Mutations in a nanobody modelled against pyridoxine/pyridoxamine 5'-phosphate oxidase

A phenylalanine on a β-strand marks the site considered here on the target, pyridoxine/pyridoxamine 5'-phosphate oxidase. Beside that strand runs a helix in which small alanines lie among larger hydrophobic and charged residues. All structures and effects on binding described here were inferred by computation, and none was measured.

Target sequence: MTELHARPLLERDADPDPLRQFAAWFEAARAAGLRAPEATALATATPDGTPSVRMVLLKGFDEDGFVFYTGYGSRKALELEANPRAALLLHWDALGRQVRIEGGVTRASREESEAYFRTRPRGSRIGAWASRQSEPIAGRDELERRRDEVERSHADEEVPVPPSWGGYRLAAGHYEFWQHREDRLHDRLAYTRSESGWSMVRLSP

Starting nanobody sequence: QLQLVESGGGLVQAGGSMRLSCAASRNVDLISMGWHRQAPGKQRELVAKIFQEDTYYADSVKGRFTISRDNTKNTVYLQMNSLKVEDTAVYYCAAFDAKLGIDYWGQGTQVTVSS

Predicted starting complex, target first:
């Protein structure tokens, strides 16, 4: 079995801007052909600290934050509305890499959410109307009946974005980049937002 | 929104060389660019990619192909040397805009390597 071929993560080589560092690692994962480099675990919590976690898809990122889309009635969304803080974890196992990102969360604009919704396959757009995400449902047959009803209601027409569906944006205040190294001496570089930029430190593995 | 204009391609004898070009309509500092190819009856595969100073090559082309960028022209080049019949494919320029999470594709250019 061949060992991992990812390069060391050294302070002198890391971008002082963690967004640019993230972008470079994301592109490396895409270039390596990983199936879903945008897949990320999203951790949320109630105001009293009860945690939950699930996978979401990262749909874009820039200096204003990291974007994902969901139903606003889902458990993750209810938690974010009550406690607008979250963590993301991206895991690119074939490269021996992880990235942790933490920050505050706000809703993406309706305009942004509508623009993204229109890019989705029709079946996915219909599914967003048919499913009340996280709510109990009697079974698969009922879900499929709801999908068929929505599809019939919009036969050969554009499926509009549901008001109960849209984006969230995580504004990063902290990153950690993790690179596997032999002998458990992994590279860990943490960035914390300061008033004028970012401070970076190495963490013990 | 991002326009990709491909040039190059055509017929070449095995052992020969060819250069493909792909011009992007705007600055690509946060956008990766590269080349994929699709041979008849095969799935599209990544050939080479460049993002900032980082490059990636498929194993099948390492040592023979070189990707480079001219930032003054927003253009990416693929220099293909020691061409083999197996390199025959439609070559597509591709770019990824991380801000929007969107892949852009050129229309493709045929490269045919004759024995």
């Amino acid at each position: 079995m061949t060992e991992l071929h990812a390069r060391p993560l050294l302070e002198r080589d890391a971008d002082p801007d963690p967004l640019r560092q993230f972008a470079a690692w994301f592109e490396a994962a895409r270039a390596a052909g990983l199936r879903a480099p945008e897949a990320t675990a999203l951790a949320t919590a109630t105001p009293d600290g009860t945690p939950s976690v699930r996978m979401v898809l990262l749909k874009g990122f820039d200096e204003d934050g990291f974007v994902f889309y969901t139903g606003y009635g889902s458990r993750k969304a209810l938690e974010l509305e009550a406690n607008p803080r979250a963590a993301l974890l991206l895991h690119w196992d074939a490269l021996g890499r992880q990235v942790r990102i933490e920050g505050g969360v706000t809703r993406a604009s309706r305009e942004e959410s509508e623009a993204y919704f229109r890019t989705r396959p029709r079946g996915s757009r219909i599914g967003a109307w048919a499913s009340r995400q996280s709510e109990p449902i009697a079974g698969r047959d009922e879900l499929e009946r709801r999908r068929d009803e929505v599809e019939r209601s919009h036969a050969d027409e554009e499926v509009p974005v549901p008001p109960s569906w849209g984006g969230y944006r995580l504004a990063a205040g902290h990153y950690e980049f993790w690179q596997h190294r032999e002998d458990r001496l992994h590279d860990r570089l943490a960035y914390t937002r300061s008033e004028s930029g970012w401070s970076m430190v190495r963490l013990s593995p | 929104q991002l326009q990709l204009v491909e040039s190059g391609g055509g017929l070449v004898q095995a052992g020969g060389s060819m250069r493909l070009s792909c011009a992007a309509s705007r600055n690509v500092d946060l956008i990766s660019m590269g080349w994929h190819r699709q041979a008849p009856g095969k799935q599209r595969e990544l050939v080479a990619k460049i993002f900032q100073e980082d490059t990636y090559y498929a194993d099948s082309v390492k040592g023979r192909f070189t990707i480079s960028r001219d930032n003054t022209k927003n253009t990416v080049y693929l220099q293909m040397n020691s061409l083999k019949v197996e390199d025959t494919a439609v070559y597509y320029c591709a770019a990824f805009d991380a801000k929007l999470g969107i892949d852009y594709w050129g229309q493709g250019t045929q490269v045919t390597v004759s024995s």

Residues are numbered sequentially along each chain, without an antibody numbering scheme. Each round made one mutation in the working design, the best variant up to that point, and was compared with it.

1. Q52R replaced a neutral glutamine in the nanobody's CDR2 with a longer, positively charged arginine. The starting design could not be placed reliably on the target, so Q52 had no assignable partners. Predicted affinity decreased. The mutant's placement was also uncertain, leaving no structural explanation, and the starting sequence remained the working design.

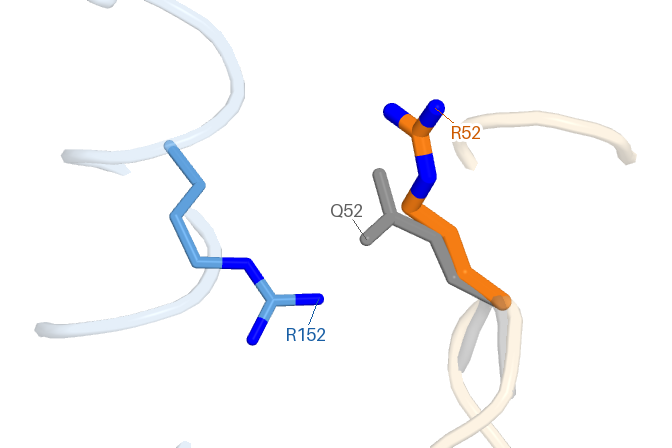
Q52R near target R152, with the old binder laid onto the new pose, the old side chain in gray, the new one in orange and the target residue in blue. The close-ups each come from a single predicted structure, whose polar contacts are dashed; a bond that most other predictions lack is treated as absent in the text.

2. F96M exchanged an aromatic ring in CDR3, whose contacts were likewise undefined, for a flexible thioether chain. The mutation was predicted to impair binding and was dropped. No dependable binding mode emerged from which to infer a cause.

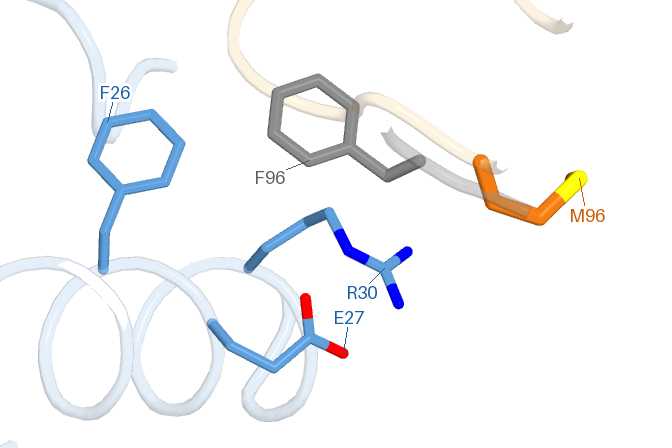
F96M, shown with target F26, E27 and R30.

3. F51I put a branched aliphatic residue in place of a CDR2 phenylalanine that had no established partners. The variant was a poorer predicted binder, and F51 stayed. Its position on the target was unresolved, so the decline could not be traced to any contact.

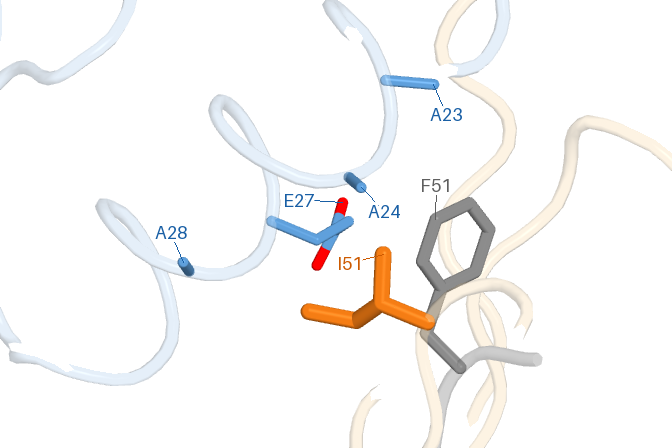
F51I, shown with target A23, A24, E27 and A28.

4. F96Y added a hydroxyl to the CDR3 phenylalanine, still without known contacts in the working design. Predicted binding was weaker, and the mutation was set aside. The modelled complex was again too uncertain to show why.

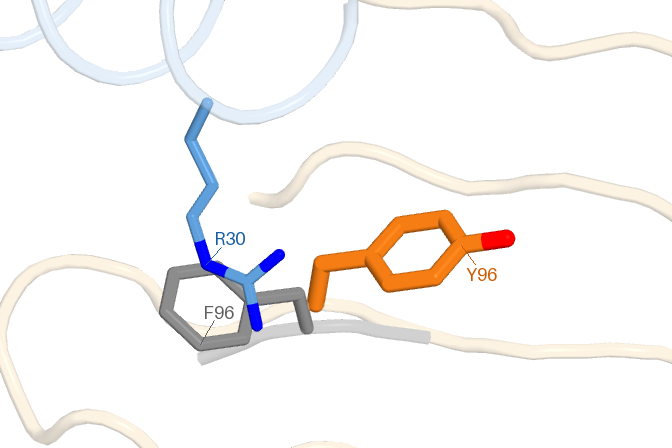
F96Y near target R30, with the old binder laid onto the new pose.

5. A98Y replaced a small CDR3 alanine, which had no defined partners, with a large aromatic residue. Predicted affinity increased, and the variant became the working design. The nanobody now adopted a well-defined pose, with Y98 lying against target F26, E27, R30 and F61. It formed hydrogen bonds with the side chain and backbone of E27, while its own backbone paired with that of F61. A side chain large enough to span helix and strand probably anchored the loop as alanine could not.

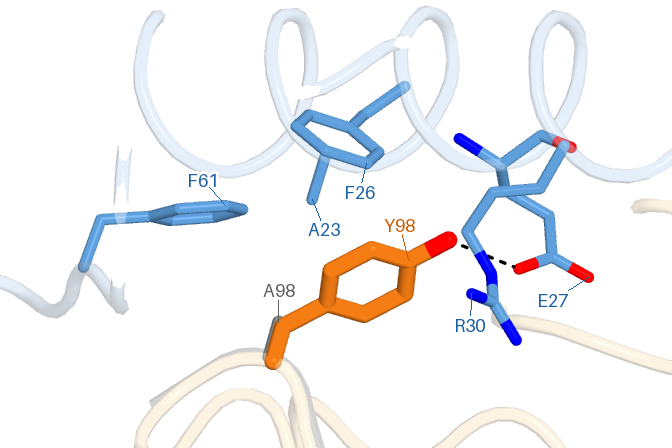
A98Y, shown with target A23, F26, E27, R30 and F61.

6. Y98N substituted a short polar amide for the tyrosine that touched target F26, E27, R30 and F61. This was predicted to diminish binding, so Y98 was retained. N98 kept the packing and backbone hydrogen bond with F61 but no longer reached the helix. Binder F96 gained contact with target F26, and binder K99 a backbone bond to F61. However, binder K49 left target E27 and A31, and binder E53 lost its salt bridge to target R20. Pairing with the strand apparently could not compensate for a reduced hold on the helix.

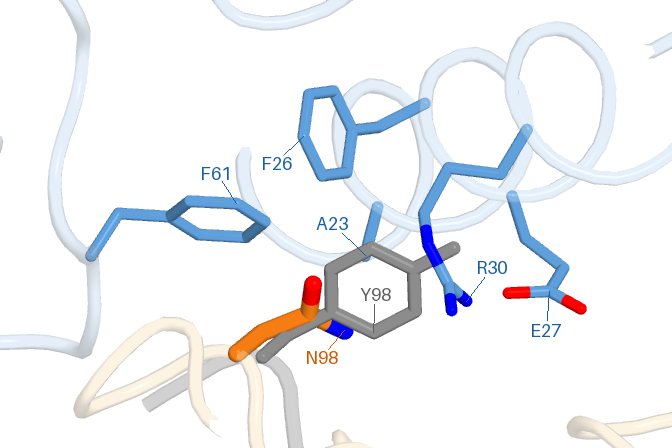
Y98N, shown with target A23, F26, E27, R30 and F61.

7. Q52N removed one methylene from the CDR2 glutamine, which rested against target R20 and hydrogen-bonded to its backbone. Predicted binding weakened, and the working design was unchanged. The mutant could no longer be positioned with confidence. The shorter amide may have failed to reach the R20 backbone, although so uncertain a model could not confirm this.

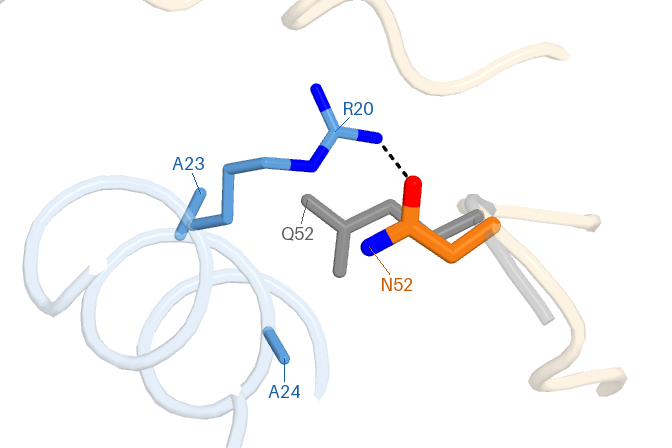
Q52N, shown with target R20, A23 and A24.

8. F96H placed a smaller, polar ring at the CDR3 position where phenylalanine lay against target R30. The mutation was predicted to improve binding and was carried forward. H96 maintained the contact with R30, while binder Y98 lost its hydrogen bond to the backbone of target E27. These contacts did not explain the gain. A compact polar ring may suit the neighbouring arginine better than phenylalanine, methionine or the larger tyrosine, though the latter two were tried only before a pose was established.

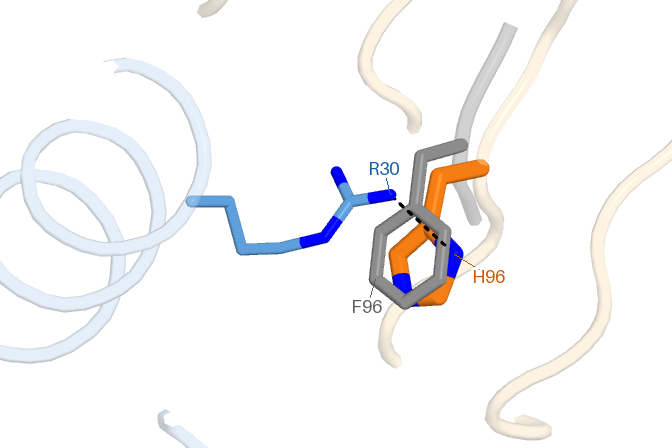
F96H, shown with target R30.

9. K99S shortened and neutralized a CDR3 lysine that packed against target D62 and formed a salt bridge with it. Predicted affinity decreased, and K99 was kept. Serine still touched D62 but could not pair with its charge. Binder Q52 also lost its packing against target R20, and binder D103 its salt bridge to target R30. The penalty plausibly reflected both the missing charge and this wider loosening.

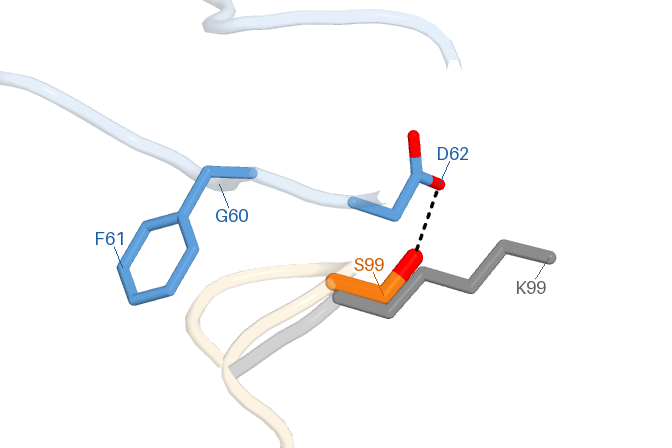
K99S, shown with target G60, F61 and D62.

10. Q52N was made again, now in the design carrying H96, where the glutamine leaned on target R20. The result was a poorer predicted binder and was discarded. This time the pose was interpretable: N52 hydrogen-bonded to R20, but the salt bridge between neighbouring binder E53 and R20 disappeared. Binder L30 also shifted from target D62 to target L19. Taken with round 7, this suggested that glutamine's extra length helped CDR2 settle around the arginine.

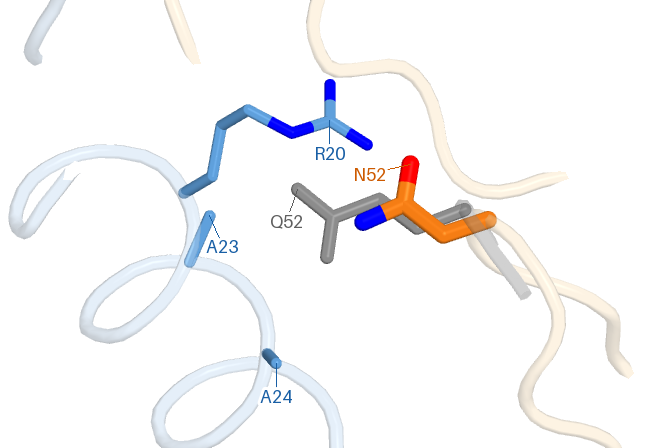
Q52N in the H96 background, shown with target R20, A23 and A24.

11. Y98M introduced a flexible nonpolar chain where tyrosine contacted target F26, E27, R30 and F61 and hydrogen-bonded to E27. The change was predicted to boost binding and entered the working design. M98 nestled against target A23, F26, E27 and F61 and preserved the backbone bond to F61. Binder S32 gained packing against E27, whereas binder K49 and Y56 lost theirs, and K49 also left target A31. The tyrosine's hydrogen bond to E27 was evidently dispensable. Alongside alanine and asparagine, these results pointed to reach and nonpolar fit as the main needs here, with methionine perhaps conforming more closely than a rigid ring.

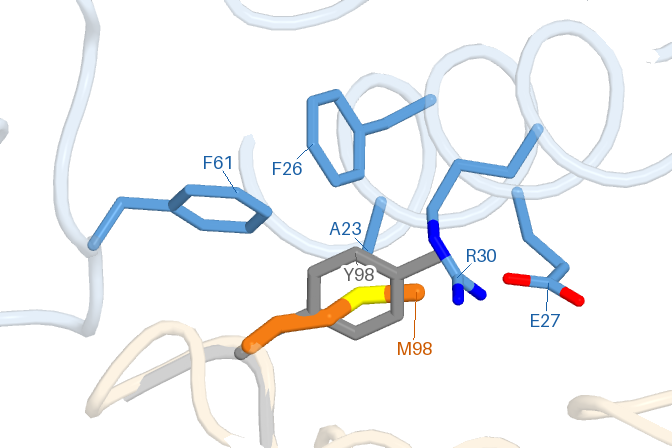
Y98M, shown with target A23, F26, E27, R30 and F61.

12. D54I made a hydrophobic residue of a CDR2 aspartate that only grazed target A24. Predicted binding was weaker, so D54 remained. Isoleucine made no more than the same glancing contact. Binder Y56 regained packing against target E27, but binder Q52 lost its hydrogen bond to the backbone of target R20. The mutation probably added nonpolar surface without burying it and may have disturbed the loop.

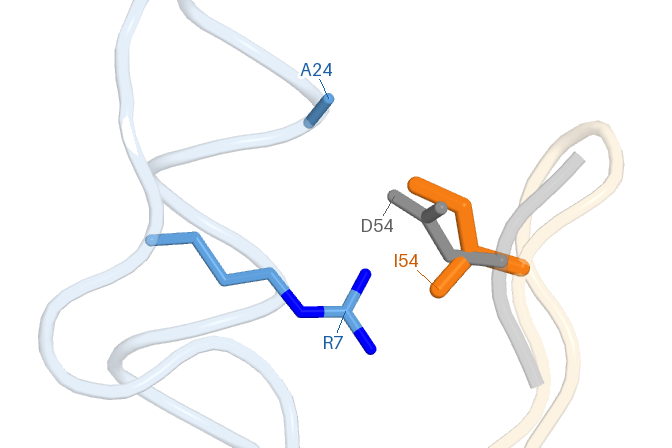
D54I, shown with target R7 and A24.

13. F51W enlarged the CDR2 ring that covered target A23, A24 and E27. It was predicted to impair binding and was not adopted. Tryptophan covered the same residues, binder D29 gained a salt bridge to target R20, and binder L46 reached target A31. Against this, binder Q52 lost its packing and hydrogen bond with R20, and binder M98 lost contact with target F26. The bulkier ring seemed to displace other interface residues. Since isoleucine had also fared worse, albeit without a reliable pose, phenylalanine appeared well matched to this alanine-rich patch.

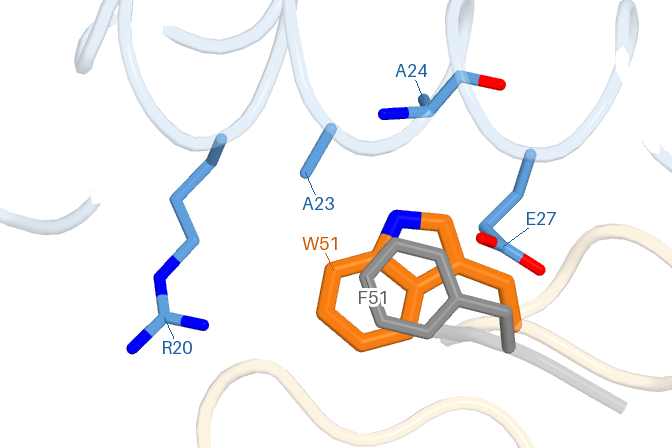
F51W, shown with target R20, A23, A24 and E27.

14. V28L lengthened a CDR1 side chain that made no persistent contact with the target. Predicted affinity increased, and L28 joined the working design. Leucine had no lasting target partner either, and the salt bridge between binder K99 and target D62 was lost, so the contacts did not account for the improvement. An indirect effect on the shape of CDR1 was possible.

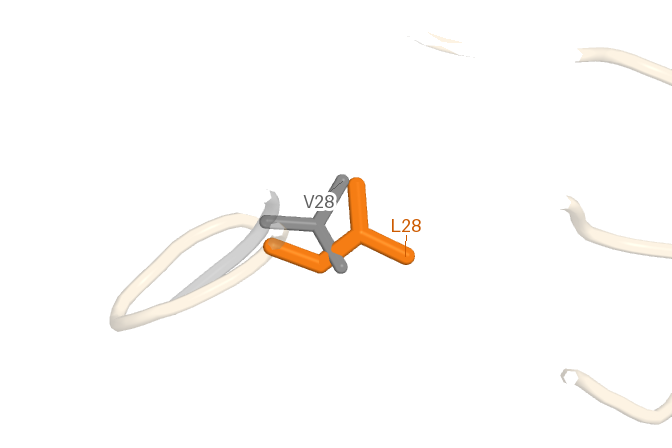
V28L, with no target residue close enough to be drawn.

15. A58L added bulk at a CDR2 position where alanine did not consistently touch the target. Predicted binding was essentially unchanged, and the working design kept A58. Leucine also lacked a stable partner, although binder K49 regained packing against target E27. The position probably lay too far from the interface for this change to matter.

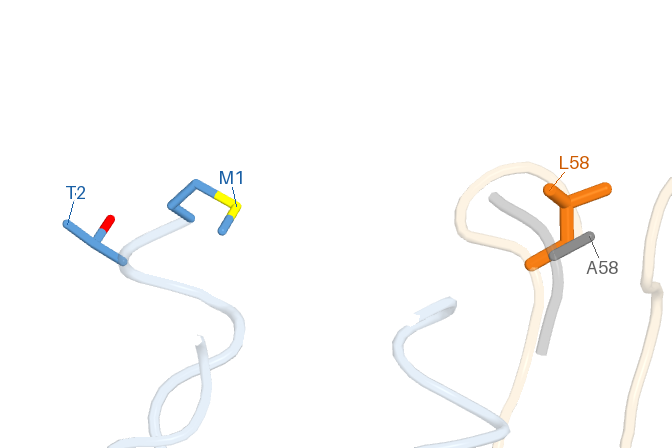
A58L, shown with target M1 and T2.

The best design overall was that of round 14, which differed from the start by V28L, F96H and A98M. It was a far better predicted binder than the starting nanobody, and its interface was modelled with confidence.

Final nanobody sequence: QLQLVESGGGLVQAGGSMRLSCAASRNLDLISMGWHRQAPGKQRELVAKIFQEDTYYADSVKGRFTISRDNTKNTVYLQMNSLKVEDTAVYYCAAHDMKLGIDYWGQGTQVTVSS

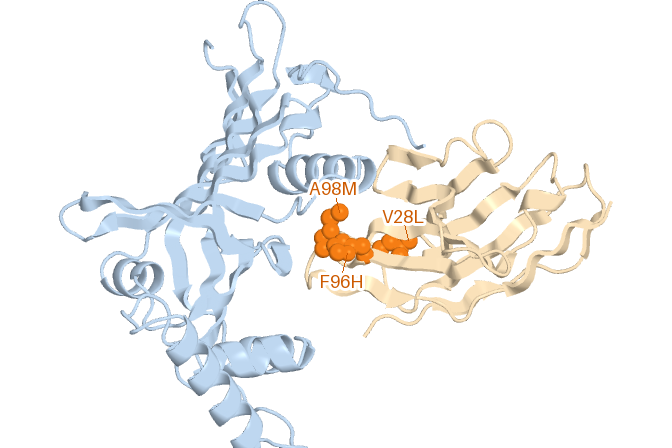
The whole final complex, with the target in pale blue, the binder in pale orange and the side chains that differ from the start as orange spheres.

The predictions favored a binder that held the target's helix and strand together. Binder position 98 was central, calling for a long, largely nonpolar side chain against target F26, E27 and F61, with its backbone paired to F61. Methionine served best, followed by tyrosine. Along the strand, binder G101 formed a backbone hydrogen bond with target K59, binder L30 lay against target F61 and D62, and binder K99 rested on D62. Lysine was preferred to serine there, even though its salt bridge was absent from the final model.

On the helix, the models preferred phenylalanine at binder position 51 over target A23, A24 and E27, glutamine at 52 against target R20, and histidine at 96 beside target R30. Other contacts appeared in the final model but were not tested by mutation: target E27 formed a hydrogen bond with binder S32 and a salt bridge with binder K49, target R20 paired with binder E53, and target A28 and A31 lay under binder Y56. Outside the interface, leucine was favored over valine at binder position 28 for reasons that remained unclear. The predictions argued against short side chains at binder positions 52, 98 and 99, against a bulkier ring at 51, and against a hydrophobic replacement at 54, where the target offered little to bury it.